A binder to elongation factor P, a bacterial translation factor, faced a mixed chemical problem. The site's strands and loops placed glutamates near aromatic and aliphatic side chains, so a partner had to cover greasy surface while compensating any polar group it stripped of water.

Target sequence: MAIKAIDLRRGMAVNHKEGIWICVDNQKVAKGNWRSYQVIQLKNIKTGQLIEDRFRTDEGFEQAILDRKPMEYLFTEGTNAILMDTDSYEQIPLDMELLGDAKKFLQPNIEIMVALLDGVPVTAEMPNTVELKVIDTPPEVKGATVTNVGKEAKCEGGAVVKVPQFIKIGETIRIDTRTGEYTGRAN

Starting nanobody sequence: EVQLVESGGGLVQPGGSLRLSCAASGRTFSALNMGWFRQAPGQEREFVALIRRNGKRTDYSDSAKGRFTISRDNAKNTVYLQMNSLKPEDTGVYFCAAIDYYEFGRAYWGQGTQVTVSS

In silico complex, binder last:
């Protein structure tokens, strides 16, 4: 299925340079009397390589159609996260590298958005925010420095996150999965 | 480390019932999600039922829904699978699974108990 460069949107997949690439960004550039072009960032689904290149607005790409579904994380087996389709209850292995650094935030009840090409997972996205229970953290340091240096908290699932000194064992904290940063206490 | 011992399998006629038990030891049971999976000869292991560590949510495969009930008794460190209206296609080895999220979602498996549904 062909798609013009001007119509390519973030999250669409295309065949390009002997691979499947996901559009990350697409900006139209108009320069006065000169012909407009697209500046497109593409990410290779196998290697993770990011490229940026210029294309004519009418340049054709062969679109690869992705099926997107929410799936629940069940457990880890070797290097795979075992996910369950919340509608069919079928299970698939997901290579944890597809989650990148966010894999450390896996825990029960996490719903992962998976993109599939012909039934094979090619991308996966953690929720933007997760809530994690603190299982170990040092006691608050009296006379903290003027820099307000935080401390490390170890959470269920194995994540280690820098938190304010007032956080205690047993608290549930909110984490931005994109940055790995503490964003607040959970209520 | 979690150790799991299944029991309650056996031979049963179609339409019959069995209750599987799985006793867990080696870690705080209330911290584990528990499940049942099954495997027929020559086939991949398939999901049957899951009960979350707090007991508030259960999930079933389409083949189990309406016929099987998973439950847990935290005082006895035991998870159960009540199987009613059994069919020949339910035949297989049933494995208890425990998932420990303190250890990065590691799954522990029992040795399995045979369930055979036949005339």
């Amino acid at each position: 299925m062909a798609i013009k460069a001007i119509d390519l949107r973030r999250g669409m997949a295309v065949n390009h340079k002997e691979g499947i690439w996901i559009c990350v960004d697409n900006q139209k550039v108009a320069k006065g009397n000169w012909r407009s072009y697209q500046v497109i960032q593409l990410k290779n689904i196998k290697t993770g390589q990011l490229i940026e290149d210029r294309f004519r607005t009418d340049e054709g790409f062969e679109q690869a159609i992705l099926d997107r579904k929410p799936m629940e994380y069940l457990f880890t087996e070797g290097t795979n996260a075992i996910l369950m389709d919340t509608d069919s209850y079928e299970q698939i292995p997901l290579d944890m590298e597809l989650l990148g650094d966010a894999k450390k935030f896996l825990q029960p009840n996490i719903e992962i958005m998976v993109a599939l090409l012909d039934g094979v997972p090619v991308t996966a996205e953690m929720p933007n925010t997760v809530e994690l229970k603190v299982i170990d953290t040092p006691p608050e340091v009296k006379g903290a420095t003027v820099t307000n240096v935080g401390k490390e908290a170890k959470c269920e699932g194995g994540a280690v996150v820098k938190v304010p000194q007032f956080i205690k064992i047993g608290e549930t904290i909110r984490i931005d999965t994109r940055t790995g940063e503490y964003t607040g206490r959970a209520n | 480390e979690v150790q799991l011992v299944e029991s309650g399998g056996g031979l049963v006629q179609p339409g019959g019932s069995l209750r599987l038990s799985c006793a867990a030891s080696g870690r705080t049971f209330s911290a584990l999600n528990m499940g049942w999976f099954r495997q027929a000869p020559g086939q991949e292991r398939e999901f049957v039922a899951l009960i979350r560590r707090n007991g508030k949510r259960t999930d079933y495969s389409d083949s189990a829904k309406g016929r099987f009930t998973i439950s847990r008794d935290n005082a006895k460190n035991t998870v159960y699978l009540q199987m009613n209206s059994l069919k020949p296609e339910d035949t297989g080895v049933y494995f208890c699974a425990a998932i420990d999220y303190y250890e990065f979602g590691r799954a522990y498996w029992g040795q399995g108990t045979q369930v055979t549904v036949s005339s």

Residues were numbered sequentially along each chain, without an antibody numbering scheme. Every structure and every effect on binding was computed from a predicted interface, not measured. Each mutant was built on and compared with the best design so far, called the reference.

## Mutant 1: F104G

The change F104G, in the binder's CDR3, was strongly favored by the calculation and became the reference. With Phe104, the nanobody could not be placed reliably on the target. With Gly104 it could, and the backbone at this position hydrogen-bonded to target Tyr73. Glycine has no side chain and can adopt unusual backbone angles, which may have let the loop settle against the target strand.

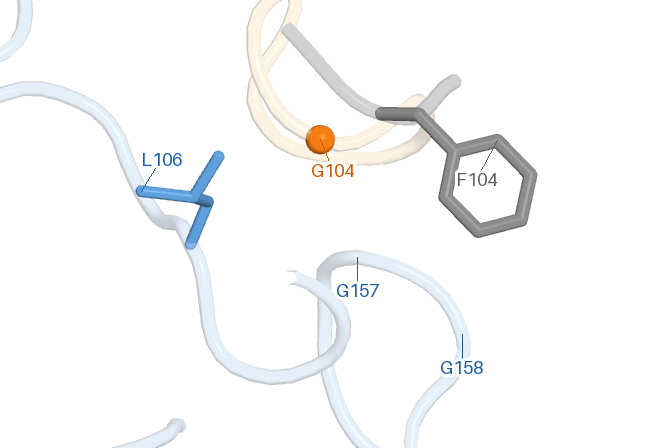
F104G near target Leu106, Gly157 and Gly158, with the old side chain gray, the new one orange and target residues blue. The close-ups each come from a single predicted structure, whose polar contacts are dashed; the discussion ignores those that don't recur across predictions.

## Mutant 2: Y101E, G104D, A107S

The calculation heavily disfavored Y101E, G104D and A107S together in CDR3, leaving no dependable binding mode. In the reference, binder Tyr101 lay against target Gln107, Pro108 and Glu156 and hydrogen-bonded to Asn109 and Gly157, while binder Ala107 touched target Phe75. New carboxylates near target Glu156 could have been repelled, but no single change could be blamed.

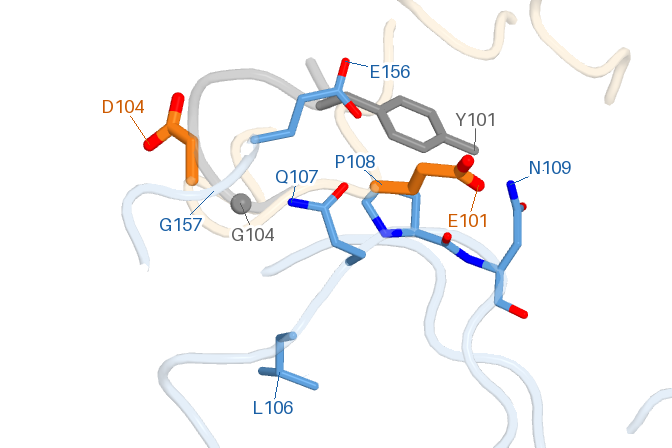
Y101E and G104D laid onto the earlier design's pose, with target Gln107, Pro108, Asn109 and Glu156.

## Mutant 3: Y101P

Y101P alone was strongly disfavored, and the placement became uncertain. Binder Tyr101 had formed a backbone-to-backbone hydrogen bond with target Gly157. Proline lacks an amide hydrogen and restricts the chain's geometry, so it plausibly disturbed that pairing, besides removing the aromatic ring.

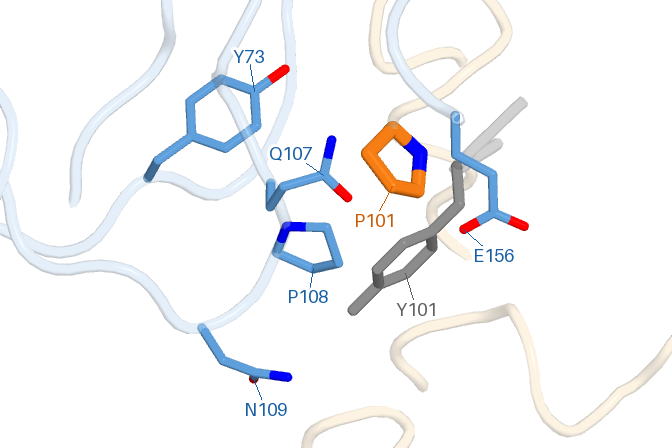
Y101P with target Gln107, Pro108, Asn109 and Glu156.

## Mutant 4: R52Y, D59A, A107F

Combining R52Y and D59A in CDR2 with A107F in CDR3 was sharply disfavored. Binder Arg52 had formed a salt bridge with target Glu72 and a hydrogen bond with Asn109. Binder Asp59 had rested against target Met84 and Tyr89, close to the like charge of Glu72. Any relief from removing that charge may have been outweighed by losing the salt bridge or crowding target Phe75, and no convincing complex emerged.

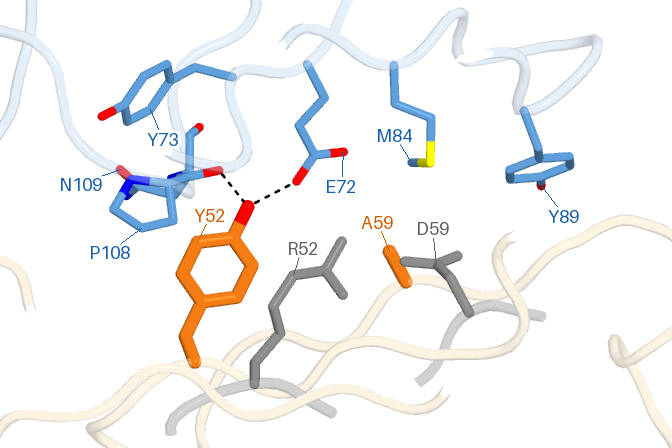
R52Y and D59A with target Glu72, Met84, Tyr89 and Asn109.

## Mutant 5: L32F, Y101L

The calculation came out firmly against L32F in CDR1 paired with Y101L in CDR3. Binder Leu32 had made no consistent contact, whereas leucine at 101 gave up the ring and hydroxyl of a well-connected tyrosine. The mutant could not be positioned reliably, so its contacts offered no explanation.

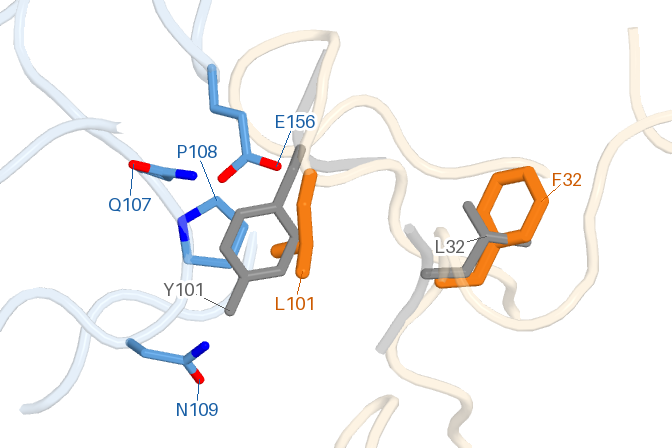
Y101L and L32F with target Gln107, Pro108, Asn109 and Glu156.

## Mutant 6: L50R, Y101R, G105Q

L50R in CDR2, with Y101R and G105Q in CDR3, was disfavored by a wide margin and gave no settled complex. Binder Leu50 had only grazed target Leu74, and binder Gly105 had paired with the backbone of target Thr76. The changes brought charges toward nonpolar target Leu74 and Pro108 and added bulk at a close backbone approach, any of which might have been costly.

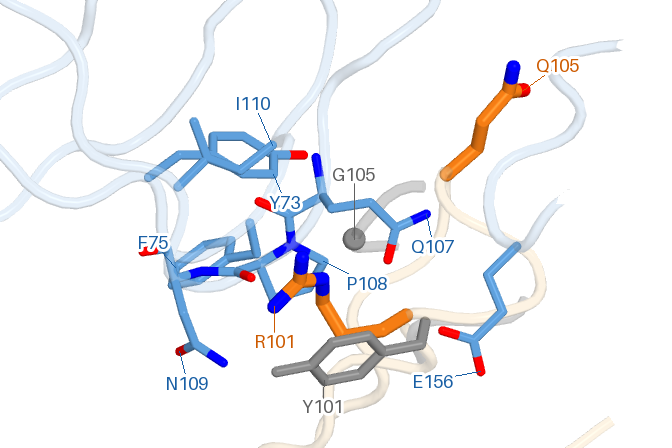
Y101R and G105Q laid onto the earlier design's pose, with target Phe75, Gln107, Pro108 and Asn109.

## Mutant 7: N33R, I99L, G105I

N33R in CDR1, together with I99L and G105I in CDR3, was also strongly disfavored, and the placement was again unreliable. Binder Asn33 had brushed target Pro108 and Asn109, and binder Ile99 had nestled against Phe75 and Pro108. A branched side chain at binder position 105 could have obstructed the pairing with target Thr76, though the other changes were equally possible causes.

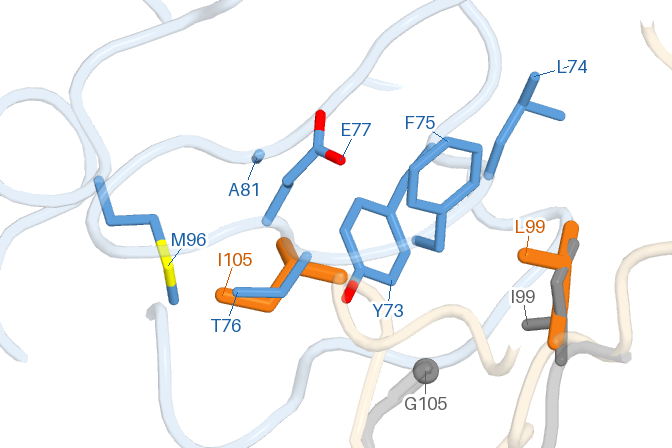
G105I and I99L laid onto the earlier design's pose, with target Leu74, Phe75 and Thr76.

## Mutant 8: A31D, K56R, Y102I

The calculation favored A31D in CDR1, K56R in CDR2 and Y102I in CDR3, and all were carried into the new reference. Binder Tyr102 had only skimmed target Glu156, Gly157 and Gly158. Ile102 fitted against target Ile135 and Glu156 and paired with the backbone of Gly157. Binder position 56 stayed free of lasting contacts, while the previously unengaged position 31 now put a negative charge near target Glu156. The isoleucine's fit was the likeliest benefit, although it was not tested alone.

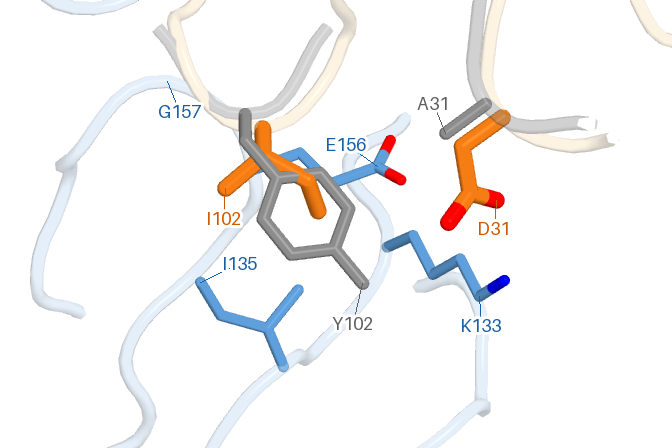
Y102I and A31D with target Lys133, Ile135, Glu156 and Gly157.

## Mutant 9: I99V

The conservative CDR3 change I99V was disfavored. In this reference, binder Ile99 reached target Leu74, Phe75 and Pro108. Valine, one carbon smaller, kept Phe75 and Pro108 but lost Leu74, and the backbone hydrogen bond between binder Tyr101 and target Gln107 disappeared too. Filling this hydrophobic patch apparently helped seat the neighboring loop residues.

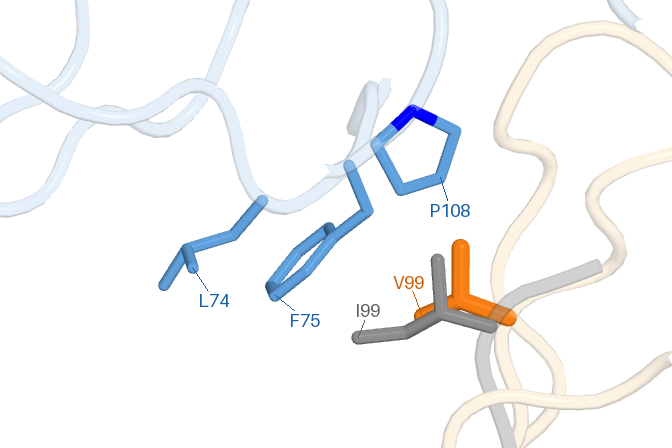
I99V with target Leu74, Phe75 and Pro108.

## Mutant 10: R52E, G104W

R52E with G104W was heavily disfavored by the calculation, which found no trustworthy arrangement. The first change put a negative charge where binder Arg52 had paired with target Glu72. The second put the largest side chain where binder Gly104 had approached target Tyr73. Repulsion and crowding were both plausible.

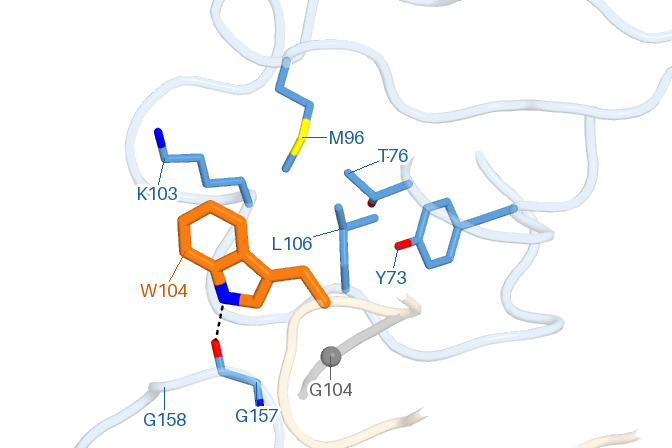
G104W with target Tyr73, Thr76, Leu106 and Gly157.

## Mutant 11: R52H, I99F, G104N

The set R52H, I99F and G104N was strongly disfavored and left the binding mode unresolved. Histidine is shorter than arginine and mostly neutral, making it a poor salt-bridge partner for target Glu72. Phenylalanine altered the shape presented to target Leu74, Phe75 and Pro108, and asparagine replaced the glycine bonded to target Tyr73. Their effects could not be separated.

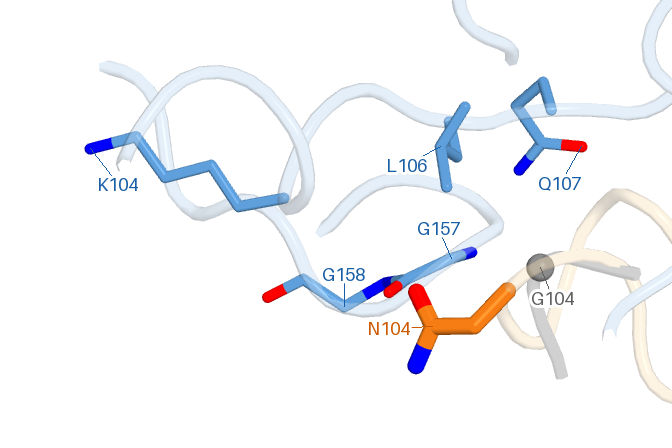
G104N laid onto the earlier design's pose, with target Leu106, Gln107 and Gly157.

## Mutant 12: D31Q, G104T

The calculation strongly disfavored D31Q with G104T. Binder Gln31 removed the like charge near target Glu156 but found no regular partner. Binder Thr104 hydrogen-bonded to the backbone of target Gly157 in place of glycine's bond to Tyr73.

Binder framework Phe37 gained contact with target Gln91, but binder Asn33, Tyr101 and Ile102 lost interactions with target Asn109, Gln107 and Glu156, respectively. Such scattered effects suggested that the interface had shifted.

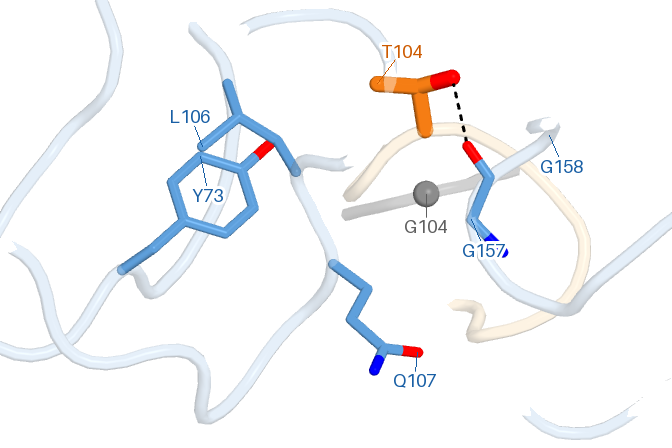
G104T with target Tyr73, Gln107 and Gly157.

## Mutant 13: G104L

On its own, G104L was disfavored. Binder Leu104 kept the backbone hydrogen bond to target Tyr73 and added one to Thr76. However, binder Tyr101 lost its backbone bond to target Gln107, and binder Ile102 came away from Glu156. Accommodating a side chain here seemed to displace the rest of CDR3, so a local gain did not improve the whole.

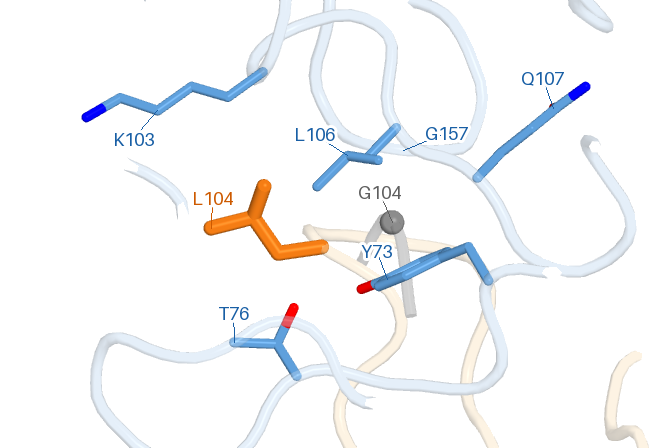
G104L with target Tyr73, Thr76 and Gln107.

## Mutant 14: D31S, R53K

D31S and the CDR2 change R53K were together disfavored by a large margin. Binder Arg53 had formed a salt bridge with target Glu156 despite the nearby positive charge of Lys133, whereas Lys53 made only glancing contact with that glutamate. Binder Ser31 had no persistent partner, and the links from binder Tyr101 to target Gln107 and from binder Ile102 to target Glu156 were lost. Arginine's reach and broad guanidinium may have mattered, though the loss of Asp31 could also have contributed.

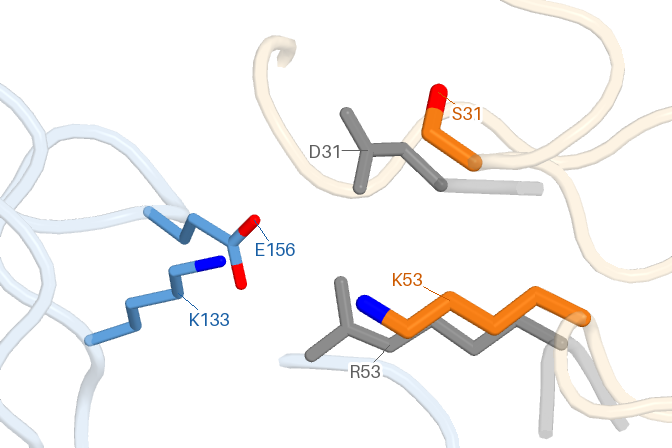
R53K and D31S with target Lys133 and Glu156.

## Mutant 15: L32F, Y101L

L32F and Y101L, now made on the reference from mutant 8, were favored by the calculation and retained. Binder Leu101 gave up tyrosine's hydrogen bond to target Asn109 but preserved the contact with Pro108 and the backbone bonds to Gln107 and Gly157. Binder Phe32, like the leucine before it, stayed out of regular contact.

The contacts did not explain the gain. Because the same pair was strongly disfavored in mutant 5, its effect depended on the background. Perhaps binder Ile102 now steadied the loop enough to make the tyrosine dispensable.

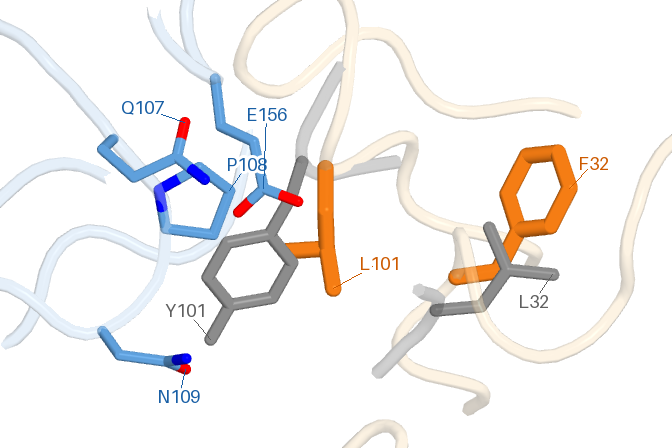
Y101L and L32F with target Gln107, Pro108, Asn109 and Glu156.

## Mutant 16: R52Y

As a single change, R52Y was strongly disfavored. Binder Tyr52 still hydrogen-bonded to target Glu72 and leaned against Asn109, but the salt bridge to the former and the hydrogen bond to the latter were gone. A neutral hydroxyl apparently could not replace arginine's charge and multiple donors, consistent with the outcome of every other mutant that replaced Arg52.

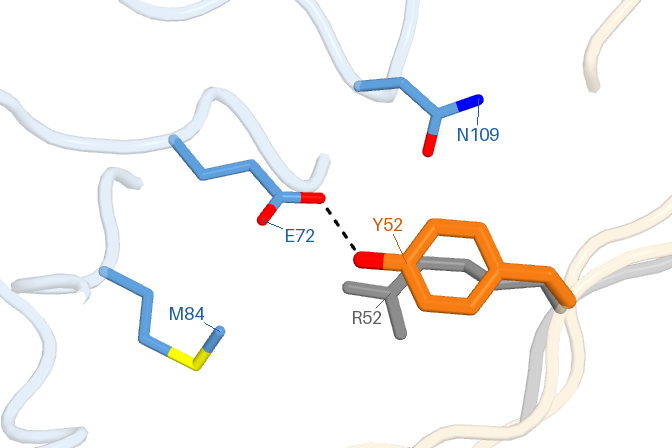
R52Y with target Glu72, Met84 and Asn109.

## What the predictions favored

Mutant 15 was the best design overall, carrying A31D, L32F, K56R, Y101L, Y102I and F104G. The calculation favored it strongly over the start, although its predicted interface was only moderately confident.

Final nanobody sequence: EVQLVESGGGLVQPGGSLRLSCAASGRTFSDFNMGWFRQAPGQEREFVALIRRNGRRTDYSDSAKGRFTISRDNAKNTVYLQMNSLKPEDTGVYFCAAIDLIEGGRAYWGQGTQVTVSS

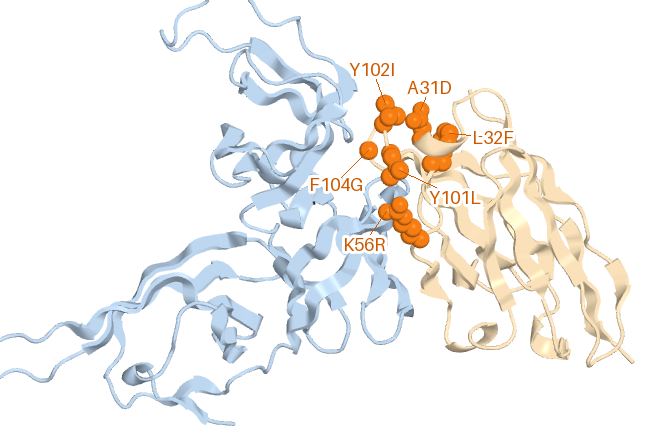
The whole final complex, with the target pale blue, the binder pale orange and side chains that differ from the start as orange spheres.

The predictions favored a CDR3 that met the target through its backbone, with binder positions 101 and 102 bonded to target Gly157 and binder Gly105 to target Thr76. Glycine was preferred at binder position 104. Aliphatic side chains suited the intervening surfaces, with binder Ile99 against target Phe75 and Pro108, binder Ile102 beside target Glu156 and, in the later background, binder Leu101 on target Pro108.

Target Phe75 was further covered by binder Phe37, Ala107 and Trp109, and target Met84 by binder Phe47 and Asp59. Arginines answered the acidic residues, with binder Arg52 and Arg57 at target Glu72, binder Arg53 at target Glu156 and binder Arg45 at target Glu77. Of these arginines, only Arg52 was tested alone.

The clearest changes to avoid in the binder were bulk at 104, proline at 101, a smaller side chain at 99 and loss of the arginine at 52. Evidence against replacing Arg53 or Gly105 came only from combined changes. Overall, the predictions favored arginines facing the target's glutamates, snug nonpolar cover around its Phe75 and Pro108, and a loop free to lie close against its backbone.